User: The target is an HTH MerR-type domain-containing protein from Bacteroidota, possibly just one domain: MTTEINNTIHLKAYSIGELAKMYDINWRTLKKWIEPFESEVGKRRGRFYTIIQVKVIFEKLGMPSID

The starting binder is an antibody Fv: VH: QVQLPESGPRLVKPSETLSLTCSVSGEPVDSVFYGWTWIRQHPGKGLEWIGNIFGSGDTDYSPSLKTRLTISIDTSKNQFYLRLNSATAADTAVYYCARTLRYRSRGGQLIIITDVWGQGTTVTVSS VL: DIVMTQSPLSLPVTPGEPASISCRSSQSLEDSDGSSALDWYLQKPGQSPQLLIYLASNRFSGVPDRFSGSGSGTYFTLKISRVEAEDVGVYYCMQSFQLPPTFGQGTKVEIK

Predicted starting complex, target first:
């Protein structure tokens, strides 16, 4: 099976639920992963992270799995 | 399409600083999707990971080298750099720059996959 | 550091025949989701390394399907179902489970 590693992930705004699904975890686990970096990410407005916040999340956590 | 030529002096005297440049073409060095990595290949010992840098400036260093090691990035030149102080003969190697993907597994592990490599440049540490 | 041990270190092959290379780690590379952070690279003569397999069994883009990876935990295998002349070079396994990533010693594949 040939898989292109980064073809399907776009840098855009995502909800915490969308990011959690991308990482294949529940949102409470994602919240725990983000917690050490919360000062750098900034606080979530409701359920969503902005494009800038998502960029920081991807840089600090690494990208979601492509599987 | 992404190319990563390495450049810098090929001969370094013992105790001096080994300095290399990786010039990234075909994509921005500050892309969130990638890290930028130095790896070296020792005569007879194979490959050794040196360290990684992101567009943000965050670094990961090999513990065995970290006291001598600086990796830096210049987004305006689209380049990243290796600086290894106090060179010895053990630092003689082919040095590669490389592009890495950095993934977080569902179990919480950071996974590093190196998908594009430079051509390599030979550095000899000798008097 | 996790020590990666490859076997064999030298592998003479006949074109058209299968080949198999093993890699052992000094500790498990398995994540809680069952995946293993083990990659395979090929360095052809005069070239830089190129990625073949990631996460033990996933072929990288453009890698022929005669290459397959298997294994989990501490023991991993790269198989070439029918060796071609272009497959010669040094094969390395690498763990990315913990810092620093570490490589096996390499397996040199040559035509007999």
């Amino acid at each position: 099976m040939t898989t292109e590693i980064n073809n399907t992930i776009h840098l855009k705004a995502y909800s915490i639920g969308e990011l959690a699904k991308m990482y294949d975890i529940n949102w409470r686990t994602l919240k725990k992963w983000i917690e050490p970096f919360e000062s750098e990410v900034g606080k979530r407005r409701g359920r969503f992270y902005t494009i800038i916040q998502v960029k920081v999340i991807f840089e600090k956590l690494g990208m979601p799995s492509i599987d | 399409q992404v190319q990563l030529p390495e450049s810098g002096p090929r001969l370094v005297k013992p105790s001096e600083t080994l300095s290399l440049t990786c010039s990234v073409s075909g994509e921005p060095v500050d892309s969130v999707f990638y890290g930028w990595t130095w790896i070296r290949q020792h005569p007879g010992k194979g490959l050794e990971w040196i360290g990684n840098i992101f567009g943000s400036g965050d670094t990961d260093y090999s513990p065995s080298l970290k006291t001598r090691l600086t990796i830096s990035i210049d987004t305006s030149k689209n380049q990243f750099y290796l600086r290894l102080n106090s060179a010895t003969a053990a630092d003689t190697a082919v040095y590669y720059c490389a592009r890495t993907l950095r993934y977080r597994s569902r179990g919480g592990q950071l996974i590093i996959i190196t998908d594009v490599w430079g051509q390599g440049t030979t550095v000899t540490v000798s008097s | 550091d996790i020590v990666m041990t490859q076997s064999p270190l030298s592998l003479p092959v006949t074109p058209g025949e299968p080949a198999s290379i093993s890699c052992r780690s000094s500790q498990s590379l398995e994540d809680s989701d069952g995946s293993s952070a083990l990659d395979w690279y090929l360095q052809k003569p005069g070239q830089s390394p190129q990625l073949l397999i990631y996460l033990a069994s996933n072929r990288f883009s453009g890698v022929p399907d005669r290459f397959s990876g298997s294994g989990s935990g501490t023991y991993f295998t790269l198989k070439i179902s029918r060796v071609e002349a272009e497959d010669v070079g040094v094969y390395y396994c690498m763990q990315s489970f913990q810092l620093p990533p570490t490589f096996g010693q390499g397996t040199k594949v040559e035509i007999k």

Where does it sit?

Reply: It is modelled against the target's N-terminal stretch, the surface around Tyr23, Asp24 and Trp33, and the helix from Lys55 to Leu61 with the tail that follows. Numbering is sequential along each chain; binder residues are marked VH or VL, and the rest are the target's. The structures and binding effects, however plausible, are computed rather than measured.

User: True or false: VL Ser61 to Tyr weakens predicted binding.

Reply: True. The CDR-L2 serine grazes Thr3 and Glu4, whereas tyrosine finds no lasting contact. The pose shifts, adding backbone hydrogen bonds elsewhere but parting VH Tyr103 from Ile66 and costing VH Arg104 its packing against Leu61.

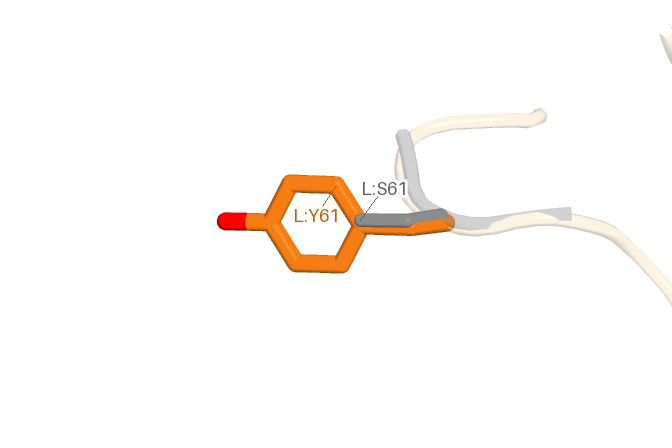
VL Ser61 to Tyr, with the old binder laid onto the new pose and no target residue near enough to draw; close-ups show old side chains gray, new ones orange and target residues blue. The close-ups each come from a single predicted structure, whose polar contacts are dashed; the text follows the consensus of the predictions, so the two can differ.

User: VH Tyr103 to Ser with VL Tyr54 to Met: keep or toss?

Reply: Toss; predicted binding is far worse. VH Tyr103, in CDR-H3, lies against Met63 and Ile66, and framework VL Tyr54 also meets Ile66. The variant has no reliable pose. Removing both rings may uncover this hydrophobic patch, but neither mutation can be blamed alone.

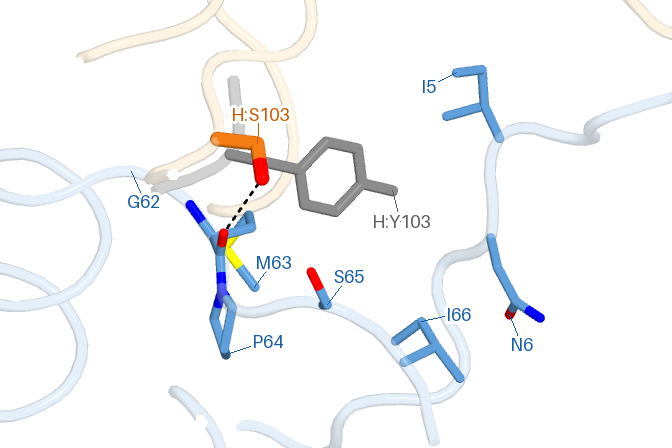
VH Tyr103 to Ser, with target Met63, Pro64, Ser65 and Ile66.

User: Does VH Tyr103 to Phe favour binding or disfavour it?

Reply: It strongly disfavours it in the prediction, leaving no dependable pose. Phenylalanine retains the ring that meets Met63 and Ile66, and the lost hydroxyl has no evident hydrogen bond to the target, so the contacts don't explain this.

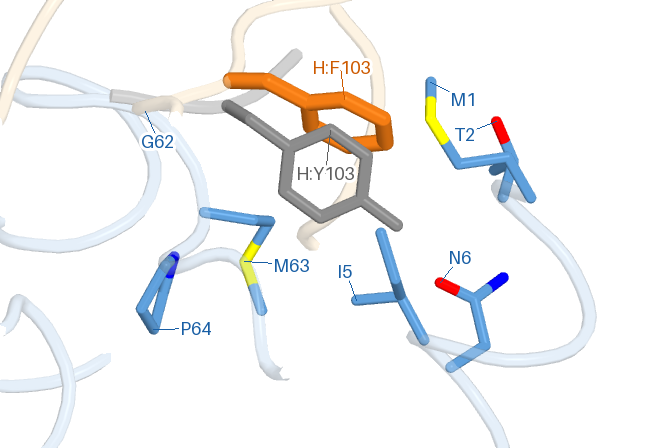
VH Tyr103 to Phe, with target Ile5, Asn6, Met63 and Pro64.

User: True or false: VH Arg104 to Tyr with VL Tyr54 to Leu weakens predicted binding.

Reply: True, greatly, and the pose becomes uncertain. VH Arg104 rests against Tyr23, Trp33 and Leu61, hydrogen-bonds to Leu61's backbone and pairs its own backbone with Met63's. The VL mutation also removes a ring beside Ile66, so either could be responsible.

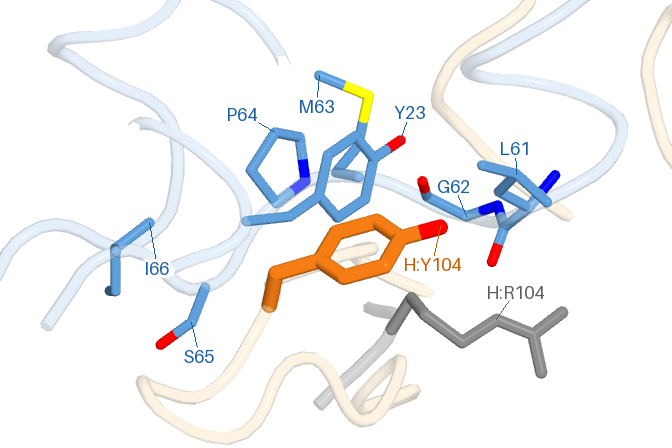
VH Arg104 to Tyr, laid onto the earlier design's pose, with target Tyr23, Leu61 and Met63.

User: VH Val32 to Ala: keep or toss?

Reply: Toss; modelled binding worsens. This CDR-H1 valine touches Lys55, Phe58 and Glu59, while alanine reaches only Lys55, probably being too short to cover the helix face. The pose moves, and despite new backbone hydrogen bonds, VH Tyr103 loses Ile66.

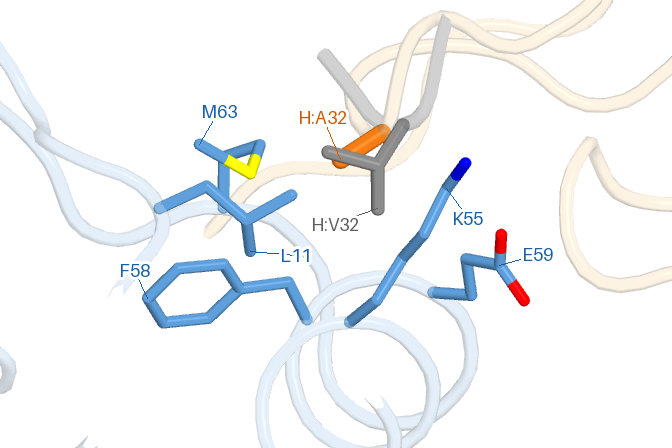
VH Val32 to Ala, with target Lys55, Phe58 and Glu59.

User: Does VH Leu101 to His with VL Leu29 to Val favour binding or disfavour it?

Reply: The pair is predicted to favour it, and both carry forward in the best design so far. The CDR-H3 histidine sits against Ile5 as leucine does, and VL position 29, in CDR-L1, has no stable target contact either way. The contacts reveal neither the reason nor which mutation helps.

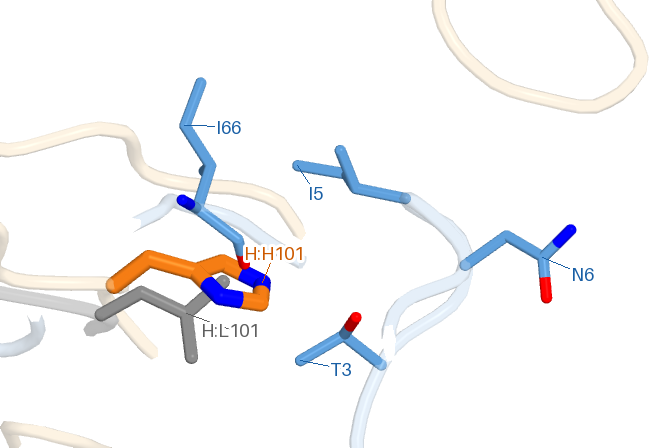
VH Leu101 to His, with target Thr3, Ile5, Asn6 and Ile66.

User: True or false: VH Arg106 to Thr weakens predicted binding.

Reply: True. The CDR-H3 arginine lies against Asp24 and forms a salt bridge with it. Short, neutral threonine only skims Tyr23, Asp24, Ile25 and Trp33. A new hydrogen bond from VH Arg104 to Lys60's backbone apparently cannot replace the charge pair.

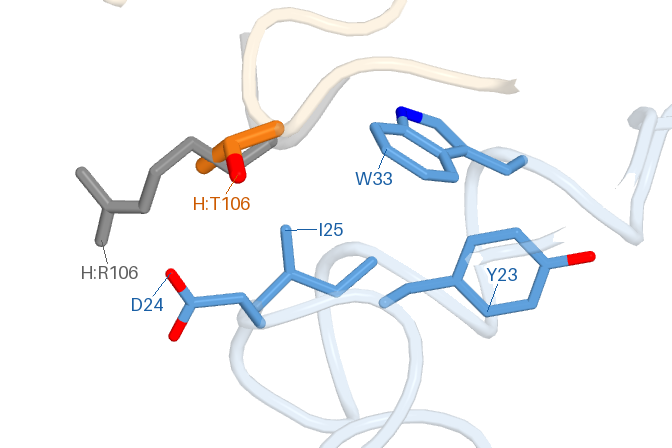
VH Arg106 to Thr, with target Tyr23, Asp24, Ile25 and Trp33.

User: VH Arg106 to Ile with VL Leu55 to Asp: keep or toss?

Reply: Toss; computed binding falls sharply, with no trustworthy pose. Isoleucine cannot form the Asp24 salt bridge, and aspartate puts a charge where CDR-L2's leucine brushes hydrophobic Ile66. Both could hurt, but their shares are unknown.

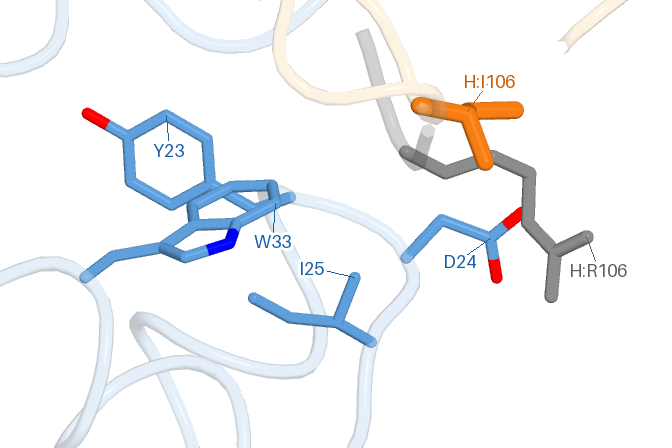
VH Arg106 to Ile, with target Tyr23, Asp24, Ile25 and Trp33.

User: Does VL Phe60 to Ala favour binding or disfavour it?

Reply: It favours it in the model and joins the best design so far. The CDR-L2 ring's contact with Ile5 goes, and alanine just grazes Thr3 and Glu4. However, VH Arg99 gains a salt bridge with Glu4, and VH Asp115 settles against Glu4 despite their like charges. The smaller side chain probably makes room for the target's N-terminal stretch.

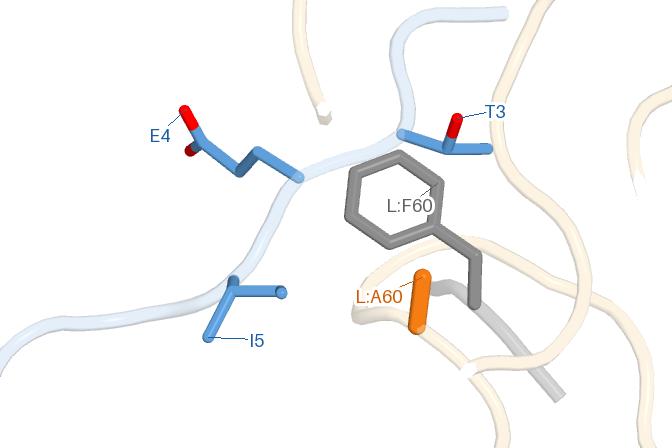
VL Phe60 to Ala, with target Thr3, Glu4 and Ile5.

User: True or false: VH Arg104 to Tyr, on its own, weakens predicted binding.

Reply: True, by a wide margin, and no convincing pose remains. This mutation is thus damaging even with VL Tyr54 intact. A rigid tyrosine presumably cannot mimic arginine's way of lying along Tyr23 and Trp33 while hydrogen-bonding to Leu61's backbone.

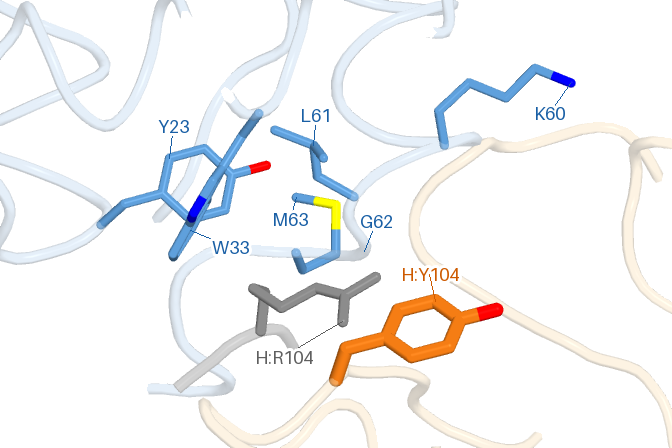
VH Arg104 to Tyr, with target Tyr23, Trp33, Leu61 and Met63.

User: VH Ser105 to Gly: keep or toss?

Reply: Either; predicted binding hardly moves, so serine stays. Both residues only brush Trp33, suggesting this CDR-H3 side chain contributes little. A new hydrogen bond between VL Ser61 and Asn6 brings no clear benefit.

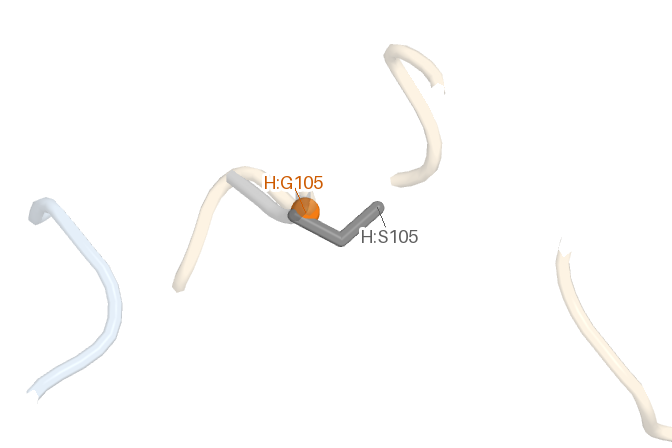
VH Ser105 to Gly, with no target residue near enough to draw.

User: Does VH Gly108 to His favour binding or disfavour it?

Reply: It is predicted to disfavour it heavily. The CDR-H3 glycine lightly touches Trp33. Histidine hydrogen-bonds to Asp24's backbone, but the binder shifts. Despite gains at Glu59 and Met63, VH Phe33 loses Ile9, VH His101 loses Ile5 and the VH Arg99 salt bridge to Glu4 breaks. The loop may need glycine's small size or flexibility.

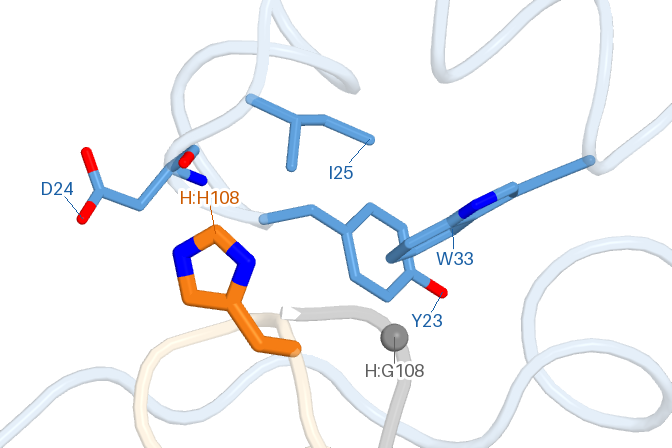
VH Gly108 to His, with target Tyr23, Asp24, Ile25 and Trp33.

User: True or false: VH Thr100 to Val weakens predicted binding.

Reply: False; predicted binding strengthens, making this the best design so far. Neither residue holds a contact with the target, but neighbouring VH His101 now reaches Ile66, and the like-charge encounter between VH Asp115 and Glu4 disappears. Exchanging a hydroxyl for a methyl may subtly reshape CDR-H3.

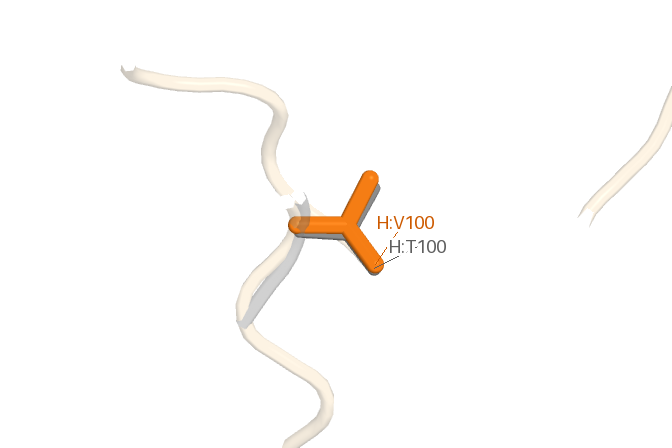
VH Thr100 to Val, with no target residue near enough to draw.

User: VL Ala60 to Tyr: keep or toss?

Reply: Toss; expected binding worsens. Alanine skims Thr3 and Glu4, while tyrosine makes no persistent contact. VH Asp115 loses its packing against Glu4 and Ile5 and its hydrogen bond to Ile5's backbone, though VH Asp58 gains a salt bridge with Lys60. Like phenylalanine, this ring seems to crowd the N-terminal stretch.

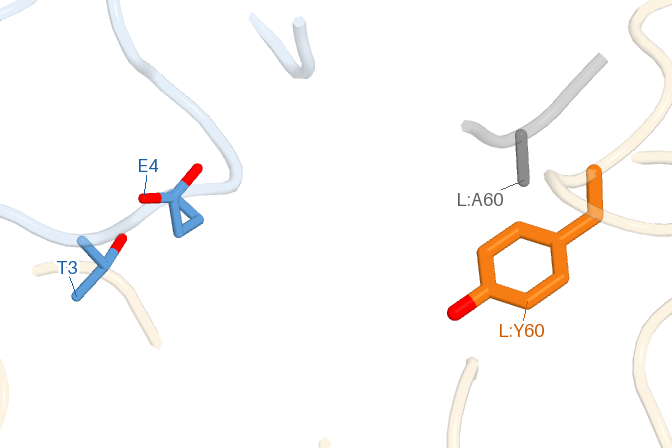
VL Ala60 to Tyr, with target Thr3 and Glu4.

User: Does VH Tyr103 to Ile with VH Ser105 to Tyr favour binding or disfavour it?

Reply: The prediction disfavours the pair. VH Tyr103 spans Met63, Ser65 and Ile66; isoleucine keeps only Ser65. The new tyrosine meets Ser65, where serine only grazes Trp33. VH Ile113 also loses Ile66, and VH Asp115's charge nears Glu4 again. Thinner hydrophobic contact is a plausible cause, though the mutations' effects cannot be separated.

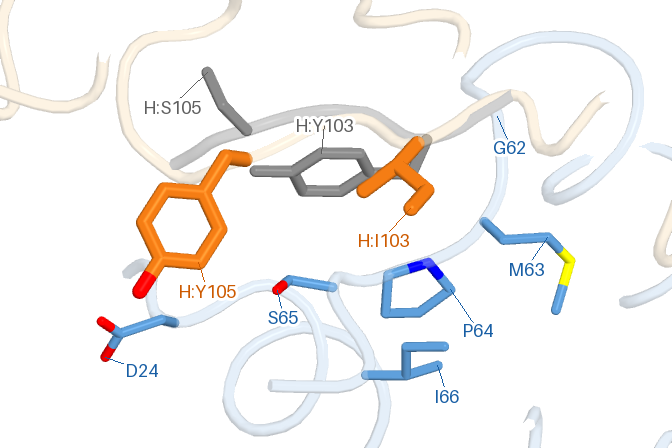
VH Tyr103 to Ile and VH Ser105 to Tyr, with target Met63, Pro64, Ser65 and Ile66.

User: Which design is best overall?

Reply: The one carrying VH Thr100 to Val, VH Leu101 to His, VL Leu29 to Val and VL Phe60 to Ala. It is predicted to bind far better than the start, with a confidently modelled interface.

Its sequence is: VH: QVQLPESGPRLVKPSETLSLTCSVSGEPVDSVFYGWTWIRQHPGKGLEWIGNIFGSGDTDYSPSLKTRLTISIDTSKNQFYLRLNSATAADTAVYYCARVHRYRSRGGQLIIITDVWGQGTTVTVSS VL: DIVMTQSPLSLPVTPGEPASISCRSSQSVEDSDGSSALDWYLQKPGQSPQLLIYLASNRASGVPDRFSGSGSGTYFTLKISRVEAEDVGVYYCMQSFQLPPTFGQGTKVEIK

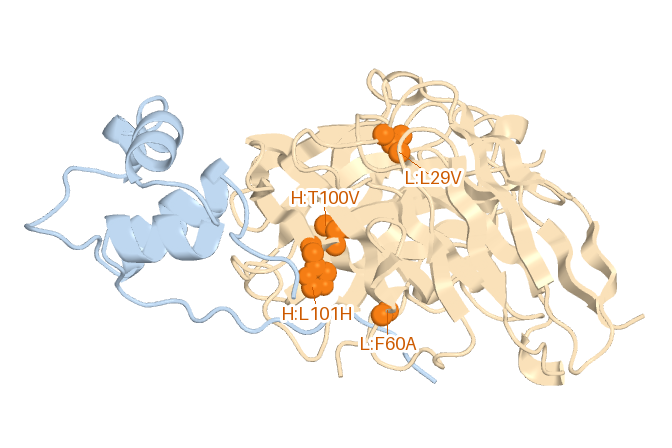
The final complex, target pale blue and binder pale orange, with side chains that differ from the start as orange spheres.

User: What does this target want from a binder?

Reply: The predictions favour an interface carried mainly by CDR-H3: VH Arg104 against Tyr23, Trp33 and Leu61, VH Arg106 and VH Arg99 paired with Asp24 and Glu4, and the backbones of VH Arg102 and VH Arg104 bonded to Met63's. Tyrosine at VH 103 covers Met63 and Ile66, while VH His101, VH Ile113 and VL Tyr54 surround Ile5 and Ile66. Valine suits VH 32, against the helix, and VH 100, which seems to act indirectly.

They also favour small residues at VL 60, VL 61 and VH 108. Avoid rings there, along with shortening VH Val32, neutralising VH Arg106, putting tyrosine at VH 104 or replacing VH Tyr103, even with phenylalanine.